The target is an AlpA family transcriptional regulator: MGEEEVPGPLVGAAEIQDMLGVSRSRFRQIILLPRFPKPFQKLIGGSVWLRSDVEAYIRDYRRPKPPADEDEQG

The starting binder is a nanobody (VHH): QVQLVESGGGLVQTGDSLRLSCAASGRDVSNYILGWFRQAPGKERELVAAINDNGSRTYYADFAKGRFTISRDNAKNMLYLRMSSLKPEDTAVYYCAAFVLNYGGSFSVDNAYWGQGTQVTVSS

In silico complex, binder last:
């Protein structure tokens, strides 16, 4: 029997909204941007992404403050 | 109403190869994301590899990269894992999973069908 504590490397809309810290409305805008990663799989009810792709997007494009001298999140 | 049955496990030596199979029945799973998980004694179940509906995208855990290959045959409703260069650390029960996305797209135990597992034991 599976366990609920097995977070996959696959994330959906709810997980990504939480990762980005944005509303559903803002999320829907963000996923249309060319720089947002392509889905692992498109579904009629929603898409699924690789967690690592979303994390890379966050590192590359969503940092609140680009480092002046060095990466602060590092 | 998806039933998953794994096969192909066994006792092998370090460096050997094995091919795991997962037969799906009850419903066609060609629209599902499929994956292999494993659970070693005393450890949490962990994802080994995942494959999207048509096989165009795959994911591998770091320990599996370069050694394991996930594939699927939608015509036969089958999922496979070819494991090579096996190590004692690969000893685990291997599970097949089929994911159904509910509205909202969350991945949890509630969004998956699971097989009962097949034991892989790698001796030194």
């Amino acid at each position: 029997m599976g366990e609920e504590e097995v977070p996959g490397p696959l994330v959906g809309a709810a997980e990504i909204q939480d990762m980005l810290g944005v509303s559903r409305s803002r999320f829907r805008q963000i996923i249309l941007l060319p720089r947002f990663p392509k889905p692992f799989q498109k579904l009629i009810g929603g898409s699924v992404w690789l967690r690592s792709d979303v994390e890379a997007y966050i590192r590359d494009y969503r940092r609140p403050k680009p480092p002046a001298d060095e990466d602060e999140q590092g | 109403q998806v039933q998953l049955v794994e096969s192909g496990g066994g006792l092998v030596q370090t460096g050997d190869s094995l091919r795991l199979s997962c037969a799906a029945s009850g419903r066609d799973v060609s629209n599902y994301i499929l994956g292999w998980f494993r659970q070693a004694p005393g450890k949490e179940r962990e994802l080994v590899a995942a494959i999207n509906d048509n096989g165009s995208r795959t994911y591998y855990a770091d320990f599996a990269k370069g050694r394991f290959t996930i594939s699927r045959d939608n015509a036969k409703n089958m999922l496979y894992l070819r494991m090579s260069s096996l190590k004692p650390e690969d000893t685990a029960v291997y599970y097949c999973a089929a994911f159904v996305l509910n509205y909202g797209g969350s991945f949890s135990v509630d969004n998956a069908y699971w097989g009962q597992g097949t034991q892989v034991t790698v001796s030194s």

The target site combines strand residues F40, Q41, L43 and V48, the loop at I44 and G45, and a stretch from P9 into the helix at A13 to E15. All structures and outcomes here are computed, not measured, and come from assessing modelled complexes. Numbering is sequential along each chain, with no antibody scheme. The starting nanobody has no reliable predicted pose.

The first candidate is N31->T + V100->G + L101->M + G105->R, in CDR1 and CDR3, with no established contacts to lose. Following these replacements, the predicted complex is far more stable, and this becomes the parent sequence. T31 makes a backbone hydrogen bond to target Q41, G100 grazes target L43 and I44, M101 rests on target I44, and R105 lies against target E15. Glycine may let CDR3 approach closely, but no replacement can be credited alone.

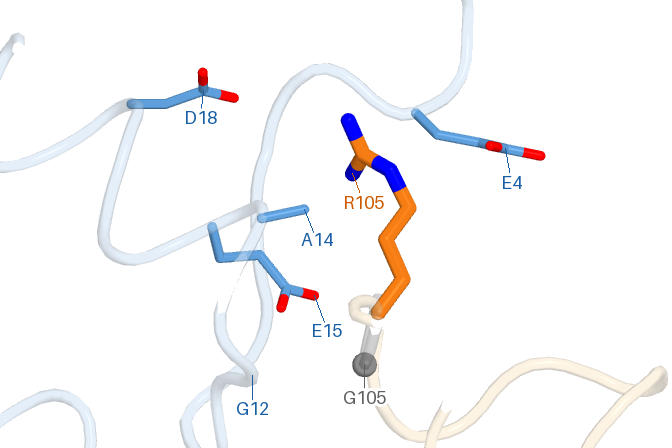
G105->R near target A14, E15 and D18, with the old side chain gray, the new one orange and target residues blue. In every panel, a dashed line is a polar contact in that particular model; the description keeps to bonds found in a majority of the models.

Next is L34->M + R57->K + F99->I. L34 in CDR1 has no persistent contact, and F99 in CDR3 brushes target L43. R57 in CDR2 bonds to the backbone of target P39, leans on target F40 and forms a salt bridge with target D53. The combination renders the binder far less potent in the model. K57 touches target P39 and F40 without the salt bridge, I99 makes no steady contact, and binder N102 loses its backbone pairing with target I44.

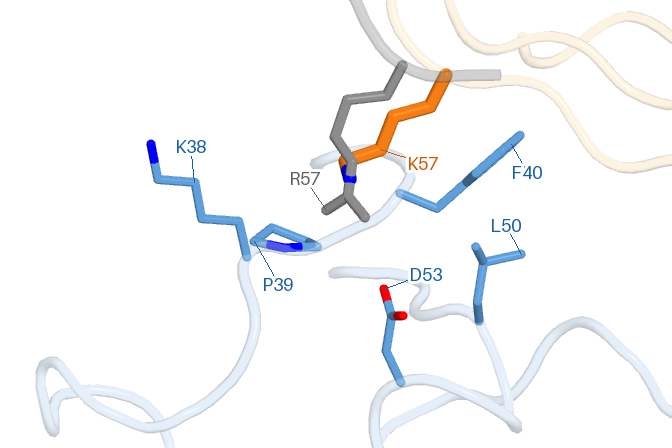
R57->K beside target P39, F40 and D53.

In D53->W + T58->K + G100->V + S106->G, the binder's own D53, in CDR2, starts out against target Q41. T58 and G100 make glancing contacts, and S106 hydrogen-bonds to target G12 and E15. My read of the prediction is a probable loss in affinity. W53 keeps the Q41 contacts and K58 still grazes target F40, but V100 disengages and G106 loses both bonds. The missing serine hydroxyl may contribute.

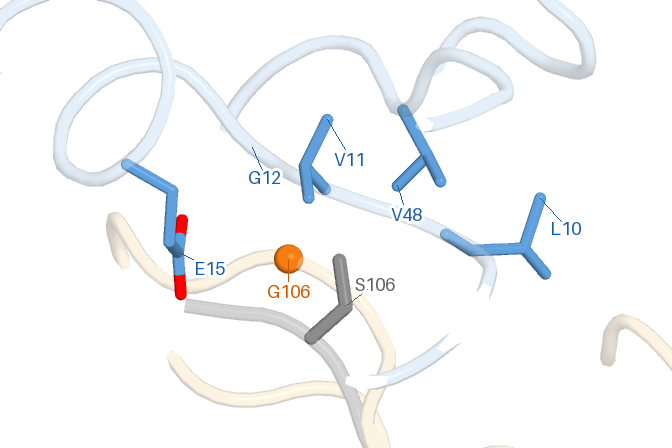
S106->G near target V11, G12 and E15.

I33->N + D53->S + F99->M changes the CDR1 isoleucine nestled among target F40, Q41, L43 and V48, along with residues touching target Q41 and L43. The modelled interface is plausibly far less stable, with no dependable pose. I suspect a polar amide suits that largely hydrophobic patch poorly, though its effect is not isolated.

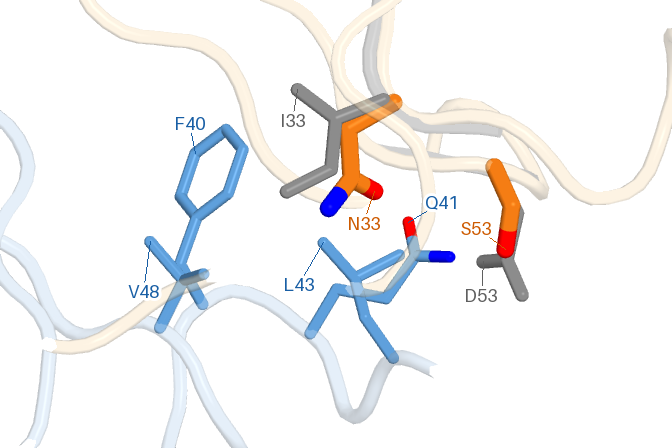
I33->N + D53->S laid onto the parent pose, with target F40, Q41, L43 and V48.

D53->R + G100->L + N102->S revisits two positions and adds N102, which touches target L43 and V48 and bonds to the target backbone at I44, G46 and S47. Following these replacements, the computed complex is much less stable. The binder shifts, and although R53 holds target Q41, neither L100 nor S102 keeps a contact. Bulk at 100 or a shorter side chain at 102 could be unseating CDR3.

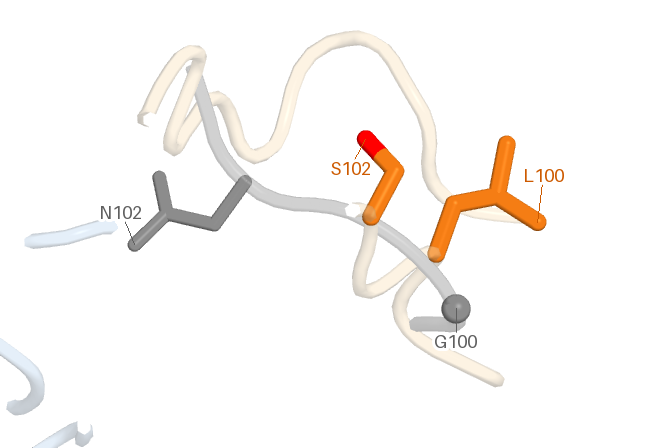
N102->S + G100->L, with the old binder laid onto the new pose.

Y103->L + S106->Y + F107->Y stays within CDR3, where Y103 skims target I44 and G45, S106 bonds to target G12 and E15, and F107 sits on target L10. It renders the binder far less potent by prediction. In a shifted pose, Y107 still meets L10, while L103 and Y106 have no steady partners. The larger side chains may not fit beside the target helix.

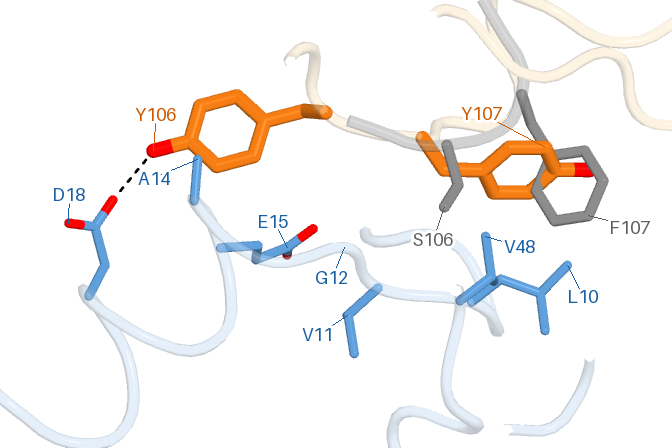
F107->Y + S106->Y near target L10, G12, E15 and V48.

G104->H replaces a CDR3 glycine whose backbone bonds to those of target A13 and A14. Here I read the model as a probable large loss in affinity. H104 merely brushes target G45, the pose moves, and binder N102 lets go of target L43 and I44. Glycine's small size and conformational freedom probably allow the close approach to the helix.

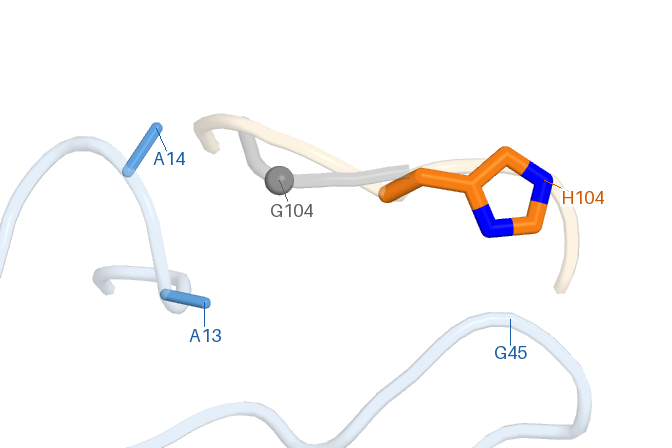
G104->H with target A13, A14 and G45.

F107->Y alone adds a hydroxyl to the ring on target L10. The predicted interface is plausibly much less stable. Y107 actually gains contacts with target V48 and E15, but the binder shifts, separating I33 from target L43, R57 from target D53 and Y59 from target P9. Accommodating the hydroxyl seems to cost more than it returns.

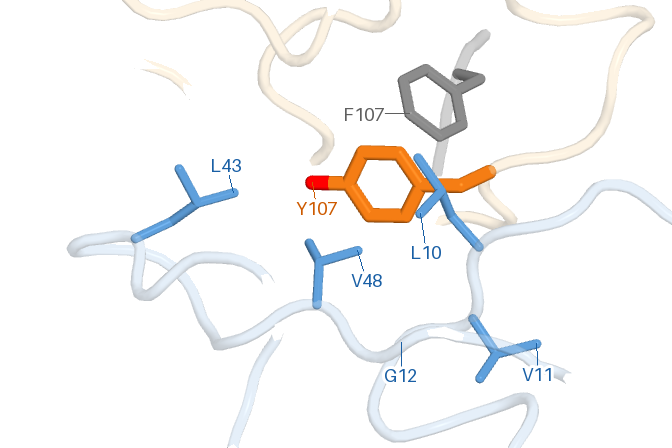
F107->Y among target L10, V11 and V48.

R57->L puts a hydrocarbon where arginine engages target P39, F40 and D53. Following it, the modelled complex is far less stable. Leucine still lies on F40 but can form neither the hydrogen bond nor the salt bridge, suggesting that packing alone is insufficient here.

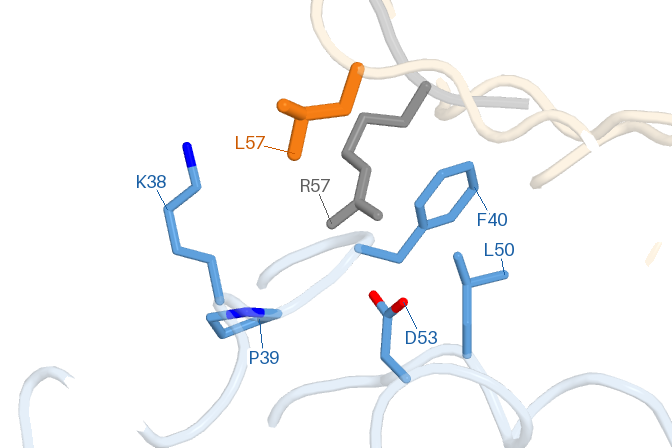
R57->L beside target P39, F40 and D53.

F99->I alone exchanges the ring grazing target L43 for a smaller, branched side chain. This renders the binder more potent in the prediction, and it joins the parent sequence. I99 touches L43 just as lightly, and binder N102 even loses a backbone bond to target G46, so the contacts do not explain the gain.

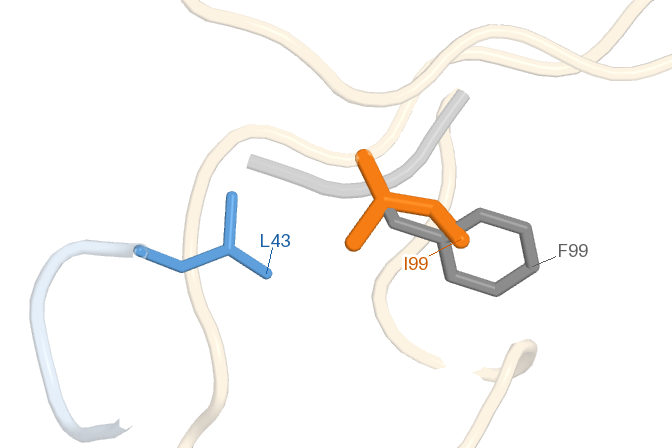
F99->I next to target L43.

R57->S + Y59->M + F107->Y alters the salt-bridging arginine, the CDR2 tyrosine on target P9 and L50, and the phenylalanine now against target L10, V11 and V48. My read is a probable steep fall in predicted affinity. No convincing pose remains, perhaps because three supports are disturbed together.

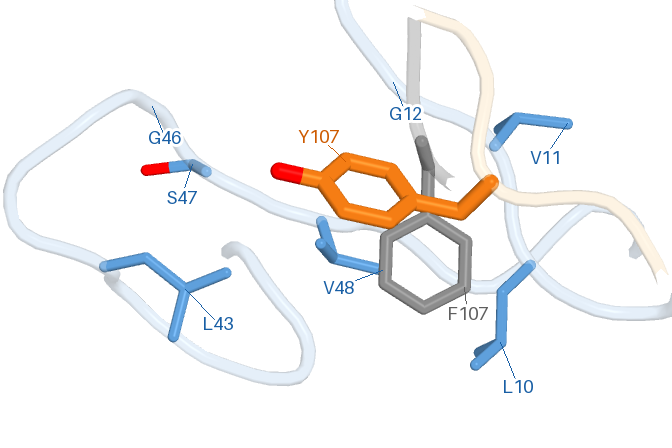
F107->Y near target L10, V11, L43 and V48.

N52->S + Y59->I + F107->Q changes the same two aromatics, plus N52 in CDR2, which touches target F40 and bonds to its backbone. The computed interface is plausibly far less stable. S52 loses that bond, I59 meets target F40 and L50, and Q107 moves to target A13, A14 and G45 as the pose shifts. Glutamine is probably a poor substitute on the ring's hydrophobic seat.

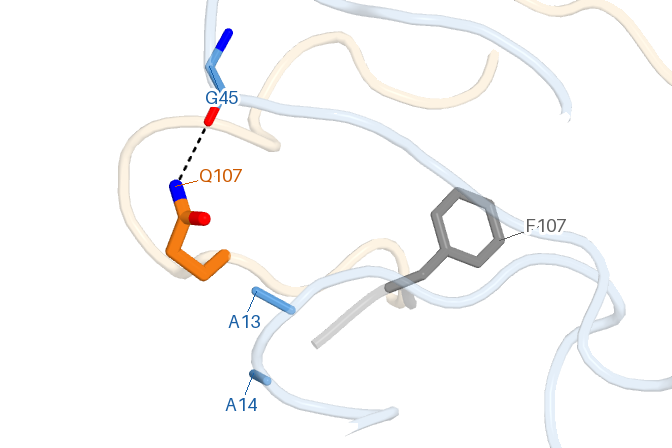
F107->Q with target A13, A14 and G45, the old binder laid onto the new pose.

In N52->I + I99->V + N102->V + R105->Y, the first three old residues contact target F40, L43 and I44. R105 now pairs with the backbone of target A13 and A14 and lies against target R24, despite their like charges. Following these replacements, the predicted complex is much less stable. The binder cannot be placed reliably, so I cannot apportion the blame.

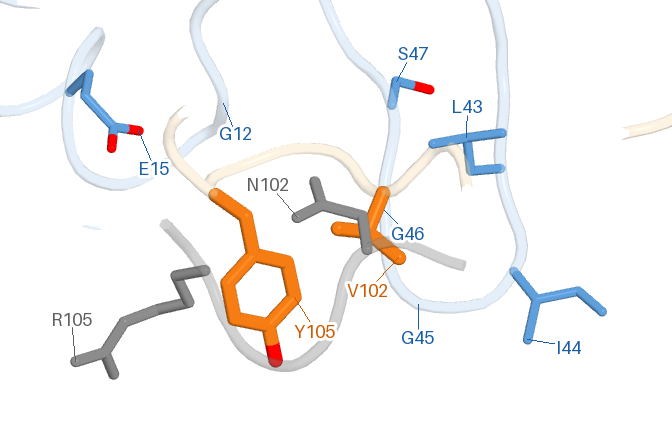
R105->Y + N102->V laid onto the parent pose, near target E15, L43 and I44.

L34->M alone changes a residue with no lasting target contact. It renders the modelled binder far less potent. M34 has no steady contact either, yet neighbouring I33 loses target L43, and N102 loses its pairing with target I44. Both losses also accompany the earlier candidate containing M34, so leucine may support the binding loops from within the fold.

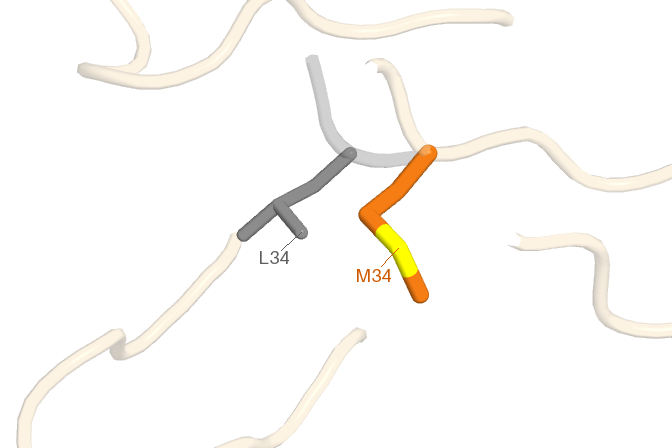
L34->M in the binder, with no target residue close enough to draw.

D53->K + N102->I + Y103->A replaces a residue on target Q41, another on target L43 and I44, and a tyrosine now without a steady partner. My read of the model is a probable gain in affinity, and all three enter the parent sequence. K53 keeps the Q41 contacts, A103 stays free, and framework L47 gains target L10. I102 retains the backbone pairing with I44 while settling against target G46 and V48. That nonpolar fit is an attractive explanation, though it is not tested alone.

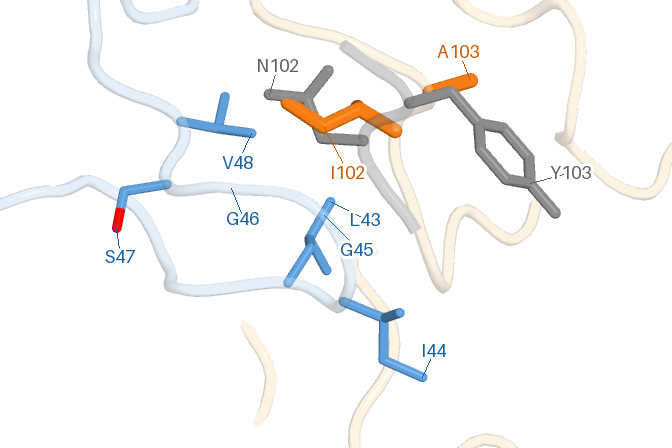
N102->I + Y103->A beside target I44, G46 and V48.

F107->Y returns on this new parent, where the ring covers target L10, V11 and V48 and the backbone bonds to target E15. The predicted interface is plausibly less stable. Y107 keeps all those contacts and binder S106 gains a bond to E15, so the contacts do not explain the loss. Partly burying a hydroxyl may be the cost.

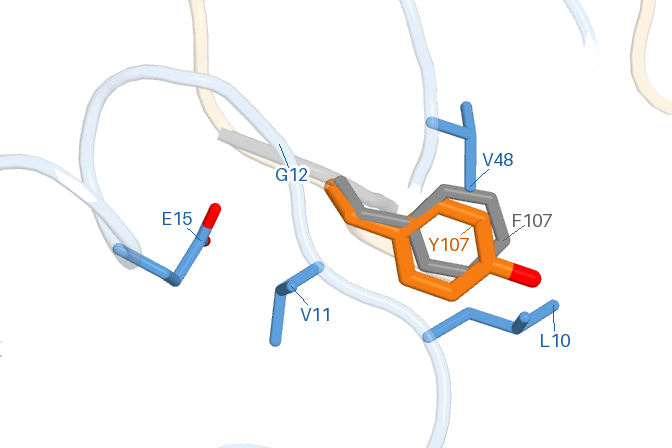
F107->Y with target L10, V11, E15 and V48.

G100->V + M101->L + I102->N + R105->G restores starting residues in CDR3. The parent's first three all engage target I44, and R105 reaches target A13, A14, Q17 and R24. Following the reversions, the computed complex is far less stable, with no trustworthy pose. Since N102 is tolerated in earlier parents, the other three are the likelier causes.

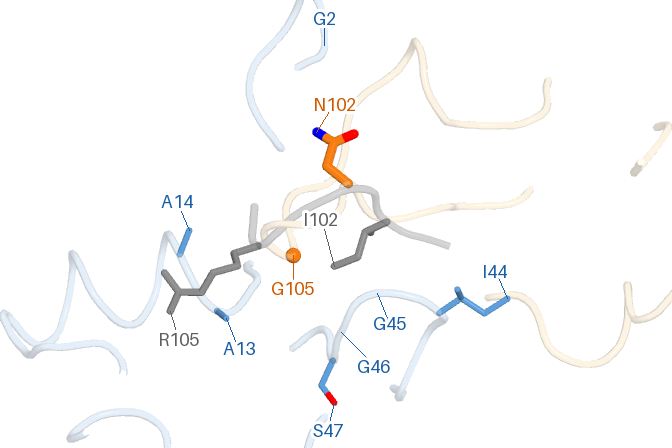
R105->G + I102->N near target A13, A14, I44 and G46.

R57->K alone swaps the residue contacting target F40 and D53 for another cation. It renders the binder neither more nor less potent in the prediction, and the parent sequence keeps arginine. K57 preserves the salt bridge and rests on target P39 and F40. Set beside the leucine result, this suggests that positive charge matters more than the particular side chain.

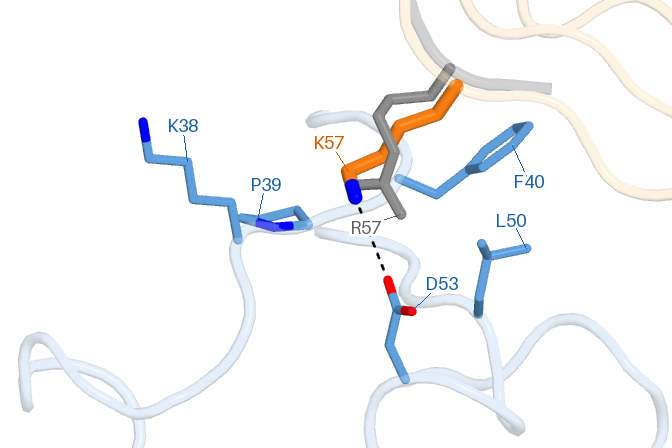
R57->K among target K38, P39, F40 and D53.

The best design overall carries N31->T + D53->K + F99->I + V100->G + L101->M + N102->I + Y103->A + G105->R, and has a confidently modelled interface predicted to be far better than the start: QVQLVESGGGLVQTGDSLRLSCAASGRDVSTYILGWFRQAPGKERELVAAINKNGSRTYYADFAKGRFTISRDNAKNMLYLRMSSLKPEDTAVYYCAAIGMIAGRSFSVDNAYWGQGTQVTVSS

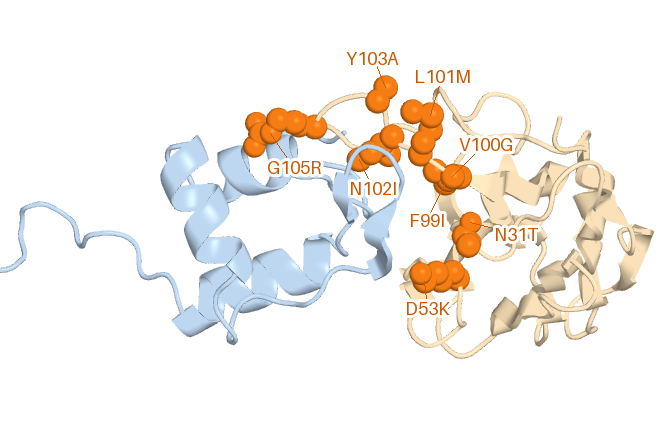
The final complex, with the target pale blue, the binder pale orange and side chains that differ from the start as orange spheres.

The predictions favor a binder that covers this target's hydrophobic surface, with I33 on target F40, L43 and V48, L47 and Y59 around target P9, and phenylalanine at 107 on target L10, V11 and V48. They favor arginine or lysine at binder 57, opposite target D53. Binder N52 bonds to the backbone of target F40, while positions 31 and 53 hold target Q41 through their own backbones, a contact that survives several side chains at 53.

In CDR3, the favored arrangement has a small G100 and nonpolar M101 and I102 around target I44, with R105 pairing with the backbone of target A13 and A14, although these residues are only ever introduced in groups. Isoleucine is preferred to phenylalanine at binder 99 for reasons the contacts leave open. The clearest things to avoid in the binder are tyrosine at 107, an uncharged residue at 57, bulk in place of G104, and methionine in place of L34, even though that position makes no steady contact with the target.